# Reshaping a helical minibinder against ClpS

The target was the ATP-dependent Clp protease adapter protein ClpS from Bacteroidales: MATLGEKKGKSKGKSLGFEIPENDTEEMVDVVFFNDDVTTVEFVIKVLMTVFFLPKEKAVKLTFKVDEEGSAVAGTYTIDIAKSKKALADRMARAENFPLRIELYSHN

The starting binder was a 66-residue minibinder: DEEEEEEELEEILEMIMRAIIMLLKILKKMRKEGGVDPEERRSLVEMIRDFMEAYDEVEEELEELQ

Predicted complex (target, then binder):
């Protein structure tokens, strides 16, 4: 994606041995959940399972990590997929009036 | 009987998972109400970690049967 490439700024290149296929993993972003005092445990687990497809035990462990550390990475995806998952989770949270905060960060 | 043993381990996993979720709800309620004794919170966190370790051990045993 053109926008992300500019942030890294140095497209010189990996001296693109362009015979070596470039990997879209350069566009990967982390989807980070932040802790708050209103959003319920049950809701966070539901979002992690239904939007991020985590098995229940991983969703529960991540929910604990968010509470303990203030934030945690739910997953790492291409920017387009991450934006779609964040948008859906945001809609779910606002429908319940939860202030759940989800942000995207460069995986680097 | 391996099928019966698998069912028993799965039931144990469910019980542990329910306990972890209940403890997480208690932990979040303590934070929301404020004035939480740090030692009480730490004890609860340690209990959650202990249950998570137990879950992982039972899950590993189940995988060996499958």
């Amino acid at each position: 994606m053109a926008t992300l490439g500019e942030k890294k700024g140095k497209s010189k290149g990996k001296s693109l041995g362009f015979e070596i296929p470039e990997n879209d993993t350069e566009e990967m972003v982390d989807v980070v959940f932040f802790n708050d005092d209103v959003t319920t445990v049950e809701f966070v687990i539901k979002v992690l399972m239904t939007v991020f497809f985590l098995p229940k035990e991983k969703a529960v462990k991540l929910t604990f990590k968010v509470d303990e550390e203030g934030s945690a990475v739910a997953g790492t995806y291409t920017i387009d997929i991450a934006k779609s998952k964040k948008a859906l989770a945001d809609r779910m949270a606002r429908a319940e009036n939860f202030p759940l905060r989800i942000e995207l960060y460069s995986h680097n | 009987d391996e099928e019966e043993e698998e069912e028993e381990l799965e039931e144990i996993l469910e019980m542990i998972m329910r306990a972890i979720i209940m403890l997480l709800k208690i932990l979040k309620k303590m934070r929301k109400e404020g004035g939480v004794d740090p030692e009480e919170r730490r004890s609860l966190v340690e209990m959650i970690r202990d249950f998570m370790e137990a879950y992982d051990e039972v899950e590993e045993e189940l995988e060996e049967l499958q």

The site on ClpS combined a hydrophobic patch (V41, I45, V60 and F64), charged helical residues (E42, K56, E57, K61, D67 and E68) and a polar loop (N35, D36, D37 and T39). The binder met it with two helices, the first contributing residues from M17 to R31 and the second from R41 to E59.

All structures and binding effects described here came from prediction, not from experiment. Each design added replacements to the running best, initially the starting binder, and was compared with it. Replacements were carried forward only when a design took the lead.

## M17→I and L24→I

Replacing M17 and L24 with isoleucine was predicted to be neutral. In the binder's first helix, I17 still lay against the target's K56 and E57 but lost V60, while I24 kept F64 and lost V41. Both side chains remained hydrophobic, which may explain why their shorter reach was tolerated.

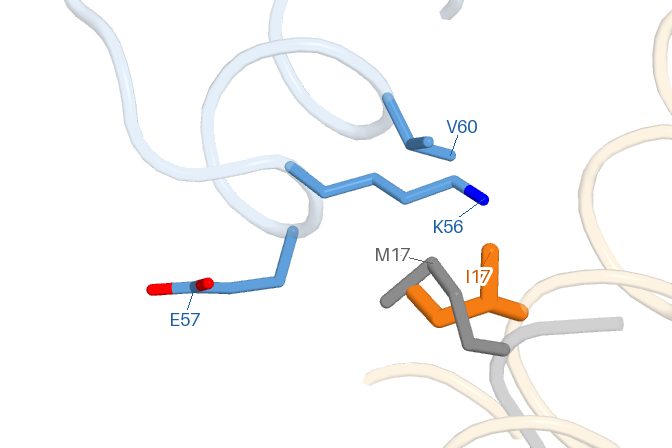
M17→I beside the target's K56, E57 and V60, with the old side chain gray, the new one orange and target residues blue. The close-ups each come from a single predicted structure, whose polar contacts are dashed; the text goes by what most predictions agree on, which may be fewer bonds.

## M17→K and D56→Q

M17→K with D56→Q was predicted to weaken binding sharply, and the binder could no longer be placed reliably. Lysine brought a positive charge to a position that had touched the target's V60 and K56. On the second helix, glutamine removed the charge that had paired with the target's K61. Either could have been responsible.

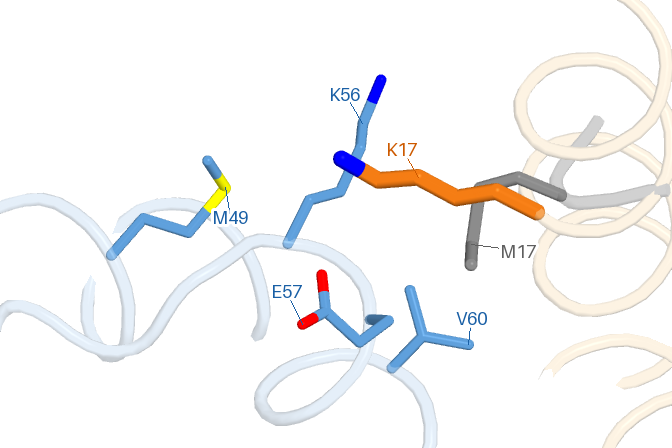
M17→K laid onto the earlier design's pose, near the target's K56, E57 and V60.

## R31→L and I48→V

With R31→L and I48→V, the modelled interaction got much weaker, leaving no dependable binding arrangement. The binder's R31 had held the target's D67 through a salt bridge and a hydrogen bond to its backbone, and leucine can supply neither. Valine also shortened a second-helix side chain that had rested on the target's F64.

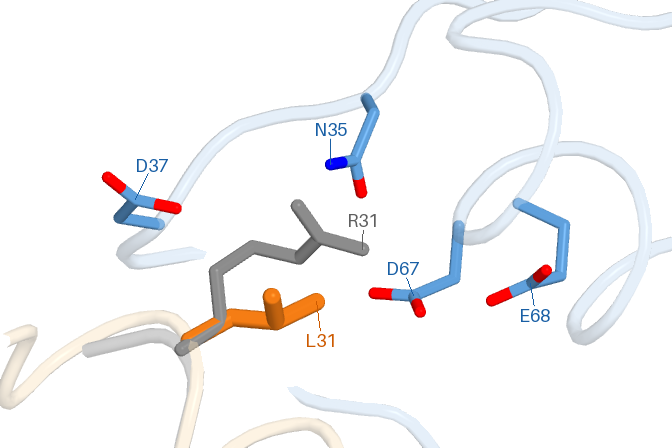
R31→L superimposed on the earlier design's pose, with the target's N35, D37, D67 and E68.

## R31→N and R41→A

The pairing of R31→N and R41→A was predicted to be strongly deleterious, and the binder's placement was again uncertain. These arginines had formed salt bridges with the target's D67 and E68, respectively. Asparagine is polar but short and uncharged, and alanine offers only a methyl group, so this acidic edge probably lacked suitable partners.

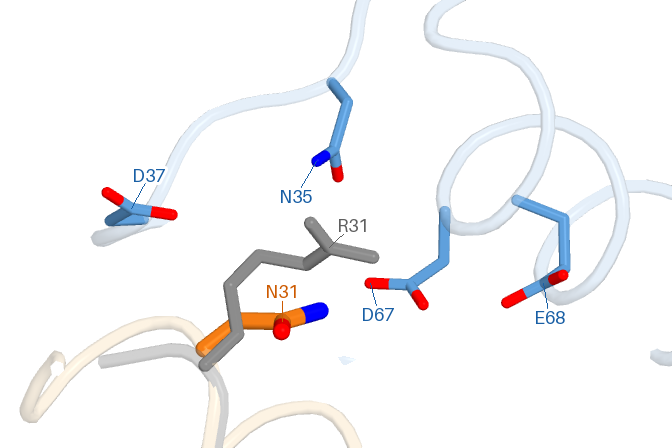
R31→N shown on the earlier design's pose, near the target's D37, D67 and E68.

## L24→A and I48→L

L24→A together with I48→L was predicted to destabilize the complex severely. The binder's L24 had spanned the target's V41 and F64, whereas alanine only grazed V41. L48 preserved its contact with F64, although the binder's R49 lost both F64 and E68. A gap over the hydrophobic patch was a plausible cause, but the replacements were not tested separately.

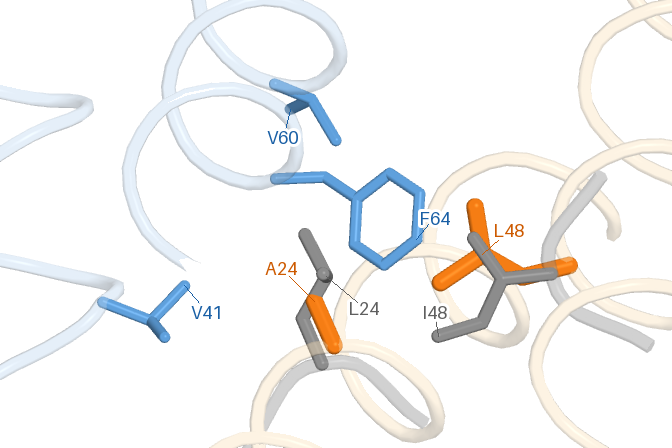
L24→A and I48→L around the target's V41, V60 and F64.

## L24→I and M52→F

Combining L24→I with M52→F was predicted to strengthen binding. I24 touched both V41 and F64 on the target, as leucine had. On the second helix, F52 retained methionine's contacts with the target's K61 and F64 and added V60. The binder's K28 and R31 also gained salt bridges to D67 and E68, respectively, while R49 lost its bridge to E68.

A broad aromatic ring may have covered the patch better, though its contribution was not isolated. This design became the running best, and both replacements were carried forward.

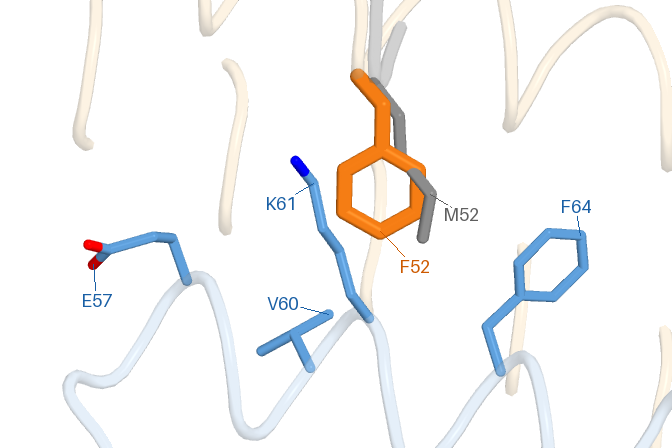
M52→F among the target's E57, V60, K61 and F64.

## I24→V and F52→D

I24→V and F52→D were predicted to weaken binding drastically, with no trustworthy placement of the binder. Valine trimmed a side chain that had touched the target's V41 and F64. Aspartate replaced the ring covering V60, K61 and F64 with a small charged group. Both less hydrophobic coverage and the cost of shielding a charge from water could have contributed.

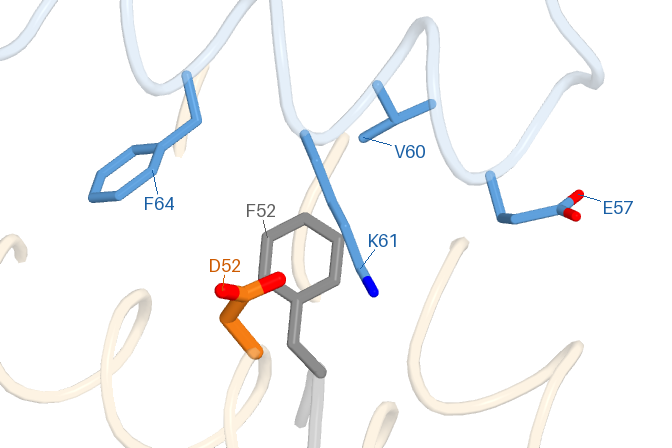
F52→D with the target's E57, V60, K61 and F64.

## K32→L and I48→R

The modelled interaction got weaker with K32→L and I48→R. L32 settled against the target's D37, which lysine had only brushed. R48 stayed against F64 and added a salt bridge to the target's E68, but the binder's R31, R41 and V45 all lost their contacts with that glutamate. The new arginine may have displaced existing partners instead of supplementing them.

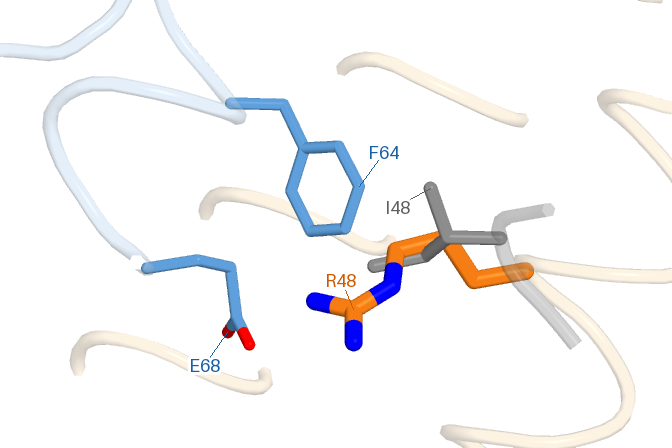
I48→R beside the target's F64 and E68.

## R49→W and F52→Q

On the second helix, R49→W and F52→Q were predicted to be highly deleterious. W49 touched the target's F64, as arginine had, but Q52 lost V60 and made only glancing contact with K61 and F64. The binder's R31 also lost its bridge to E68. Tryptophan apparently could not make up for the hydrophobic coverage surrendered at position 52.

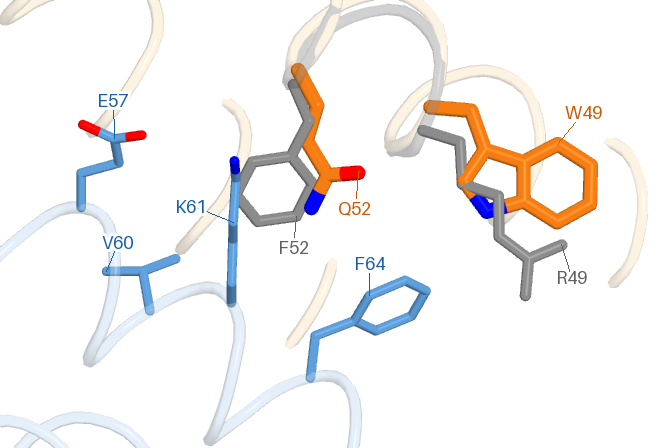
F52→Q and R49→W near the target's V60, K61 and F64.

## I24→L and V45→Y

Introducing I24→L and V45→Y left predicted binding about the same. L24 reached the target's T63 as well as V41 and F64. The binder's Y45 exchanged valine's contact with E68 for contact with F64 and a hydrogen bond to D67. Meanwhile, the binder's K28, R31 and R41 lost salt bridges to that acidic pair, and R49 regained one. Gains and losses seemed to cancel, and the running best stood.

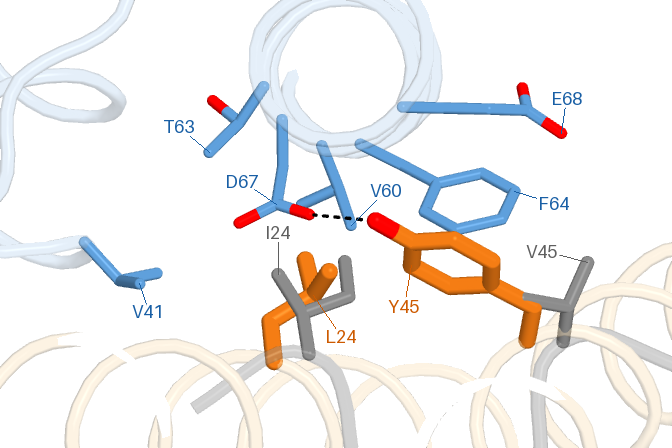
I24→L and V45→Y amid the target's V41, T63, F64, D67 and E68.

## M17→I and L27→K

M17→I with L27→K was predicted to stabilize the complex. I17 lay against the target's K56 and E57, where methionine had touched E57 and V60, and the binder's I20 regained V60. K27 preserved leucine's contact with F64 while adding salt bridges to the target's D67 and E68. Elsewhere, the binder's R49 took over from R31 at E68, and its D56 lost the bridge to K61.

Lysine plausibly suited this boundary, with its hydrocarbon stem against the ring and its charged tip between the acids. The gain nevertheless belonged to the pair, and both replacements entered the new running best.

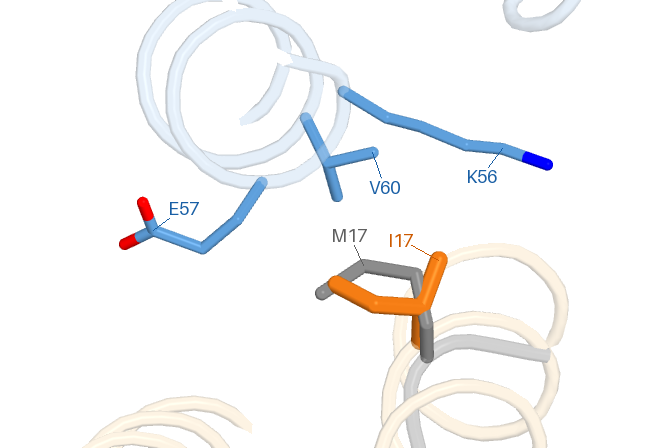
M17→I alongside the target's K56, E57 and V60.

## E10→R and E14→D

Early in the first helix, E10→R and E14→D were predicted to be neutral. Neither residue at position 10 engaged the target consistently. The shorter D14 lost glutamate's salt bridge to the target's K56, suggesting that this peripheral pairing contributed little.

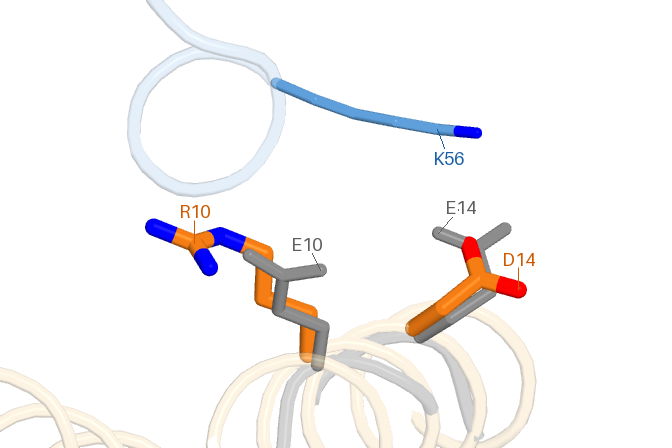
E14→D and E10→R, with the target's K56.

## E14→F and I21→W

E14→F plus I21→W was predicted to destabilize the complex greatly. F14 gave up the salt bridge and only skimmed the target's K56. I21 had sat against the target's I45 and V60, whereas W21 touched V41, E42, I45 and K56 but lost V60. Since the previous design had tolerated losing the bridge, a poor fit of the bulky tryptophan was a reasonable, unproven explanation.

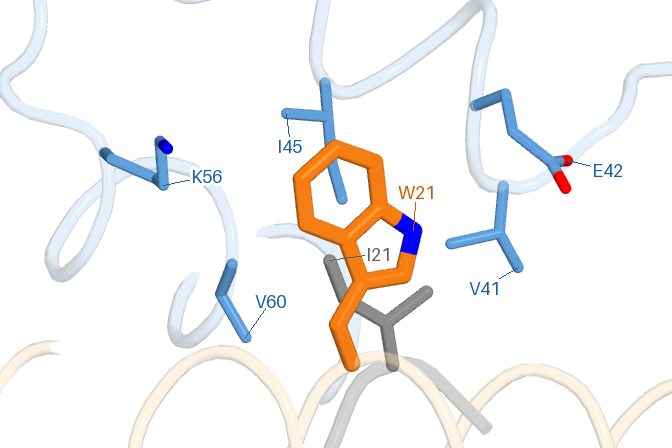
I21→W among the target's V41, E42, I45, K56 and V60.

## R18→E and G35→K

The replacements R18→E and G35→K were predicted to be neutral. Reversing the charge at position 18 created a salt bridge with the target's K56, where arginine had made no lasting contact. The binder's loop position 35 stayed clear of the target either way. An exposed salt bridge competes with water, which might explain the lack of benefit.

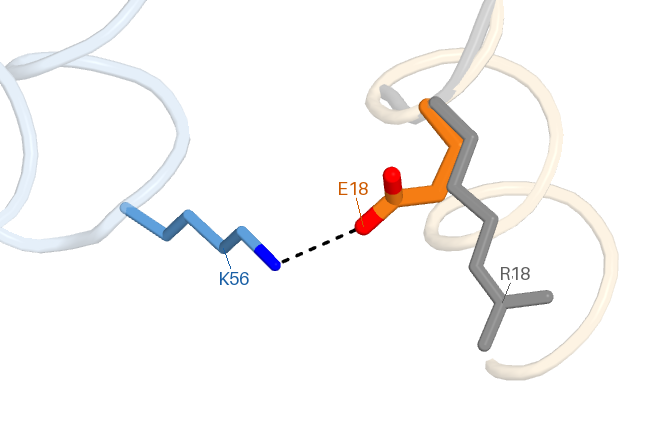
R18→E next to the target's K56.

## E6→I and R18→E

With E6→I and R18→E, the modelled interaction was essentially unchanged. The binder's position 6 had no persistent target contact before or after. E18 again paired with the target's K56, reinforcing the impression that an extra acidic partner there offered little.

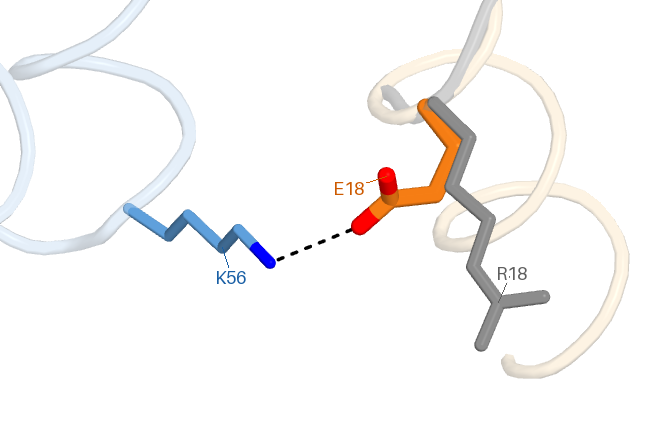
R18→E and the target's K56.

## K28→E and R31→K

K28→E combined with R31→K was predicted to weaken binding. The binder's K28 had donated hydrogen bonds to the target's N35 and the backbone of D36, and formed a salt bridge with D67. E28 still touched V41 and D67 but lost those bonds and placed negative charge beside the aspartate. K31 lost arginine's bridges to the target's D37 and D67, making only faint contact with N35 and D67. Keeping a positive charge at 31 apparently did not suffice to preserve this network.

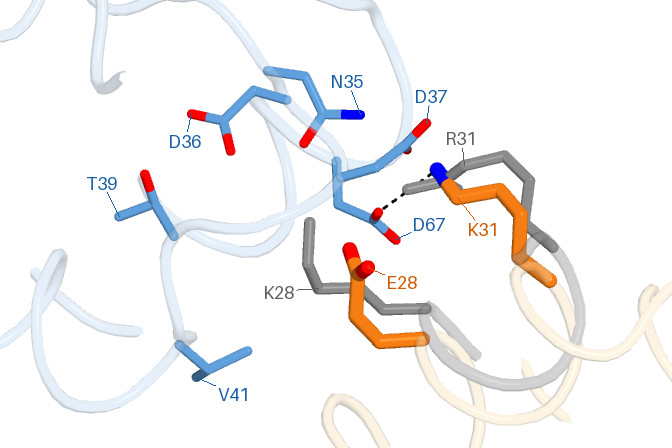
K28→E and R31→K near the target's N35, D36, D37, V41 and D67.

## I20→R and I21→L

Replacing I20 with arginine and I21 with leucine was predicted to be severely deleterious, and no reliable bound arrangement emerged. Both isoleucines had touched the target's V60, and I21 had also met its I45. Arginine may have brought charge into a hydrophobic seam, while leucine's different branching could have spoiled the fit.

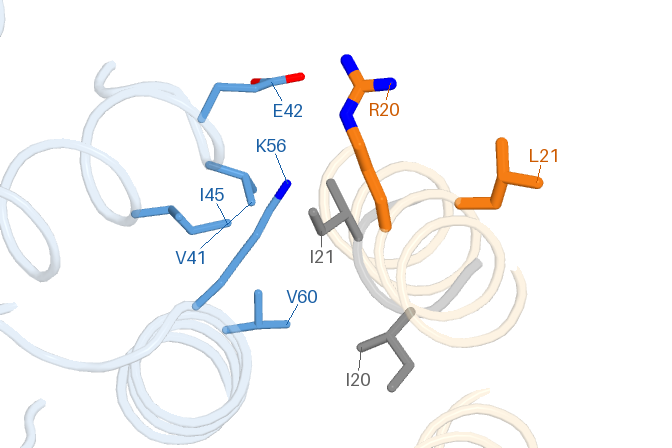
I21→L and I20→R laid over the earlier design's pose, near the target's V41, I45, K56 and V60.

## E6→I and E14→D

E6→I with E14→D made no appreciable difference to predicted binding. The binder's position 6 remained outside the interface, and D14 again failed to keep the bridge to the target's K56. That interaction once more appeared dispensable.

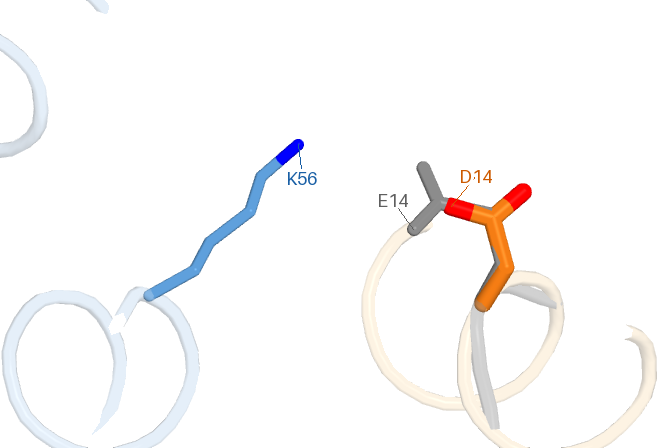
E14→D beside the target's K56.

## What the predictions favor against ClpS

The best design overall carried M17→I, L24→I, L27→K and M52→F. It had a confidently modelled interface and was predicted to bind more strongly than the starting binder.

Its sequence was: DEEEEEEELEEILEMIIRAIIMLIKIKKKMRKEGGVDPEERRSLVEMIRDFFEAYDEVEEELEELQ

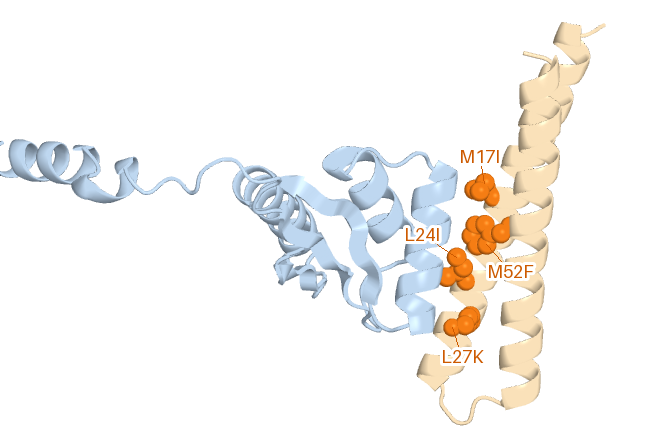
The whole final complex, with the target pale blue, the binder pale orange and side chains that differ from the start as orange spheres.

The predictions favored close hydrophobic coverage of the target's V41, I45, V60 and F64. On the binder, that meant isoleucine at 20, 21 and 48, isoleucine or leucine at 24, and phenylalanine at 52, with isoleucine or methionine nearby at 17. Around the target's acidic D37, D67 and E68, they favored long, positively charged side chains: the binder's K27, K28, R31, R41 and R49, with K28 also donating hydrogen bonds to the target's loop. Changes at binder positions 6, 10, 18 and 35, and gains or losses of salt bridges to the target's K56, mattered little.

Because replacements came in pairs, the warnings for individual positions remain inferences. The models argued against shrinking binder position 24, putting polar residues at 52, crowding 21 with tryptophan, introducing charge at 17, 20 or 48, reversing the charge at 28, or giving up the arginine at 31.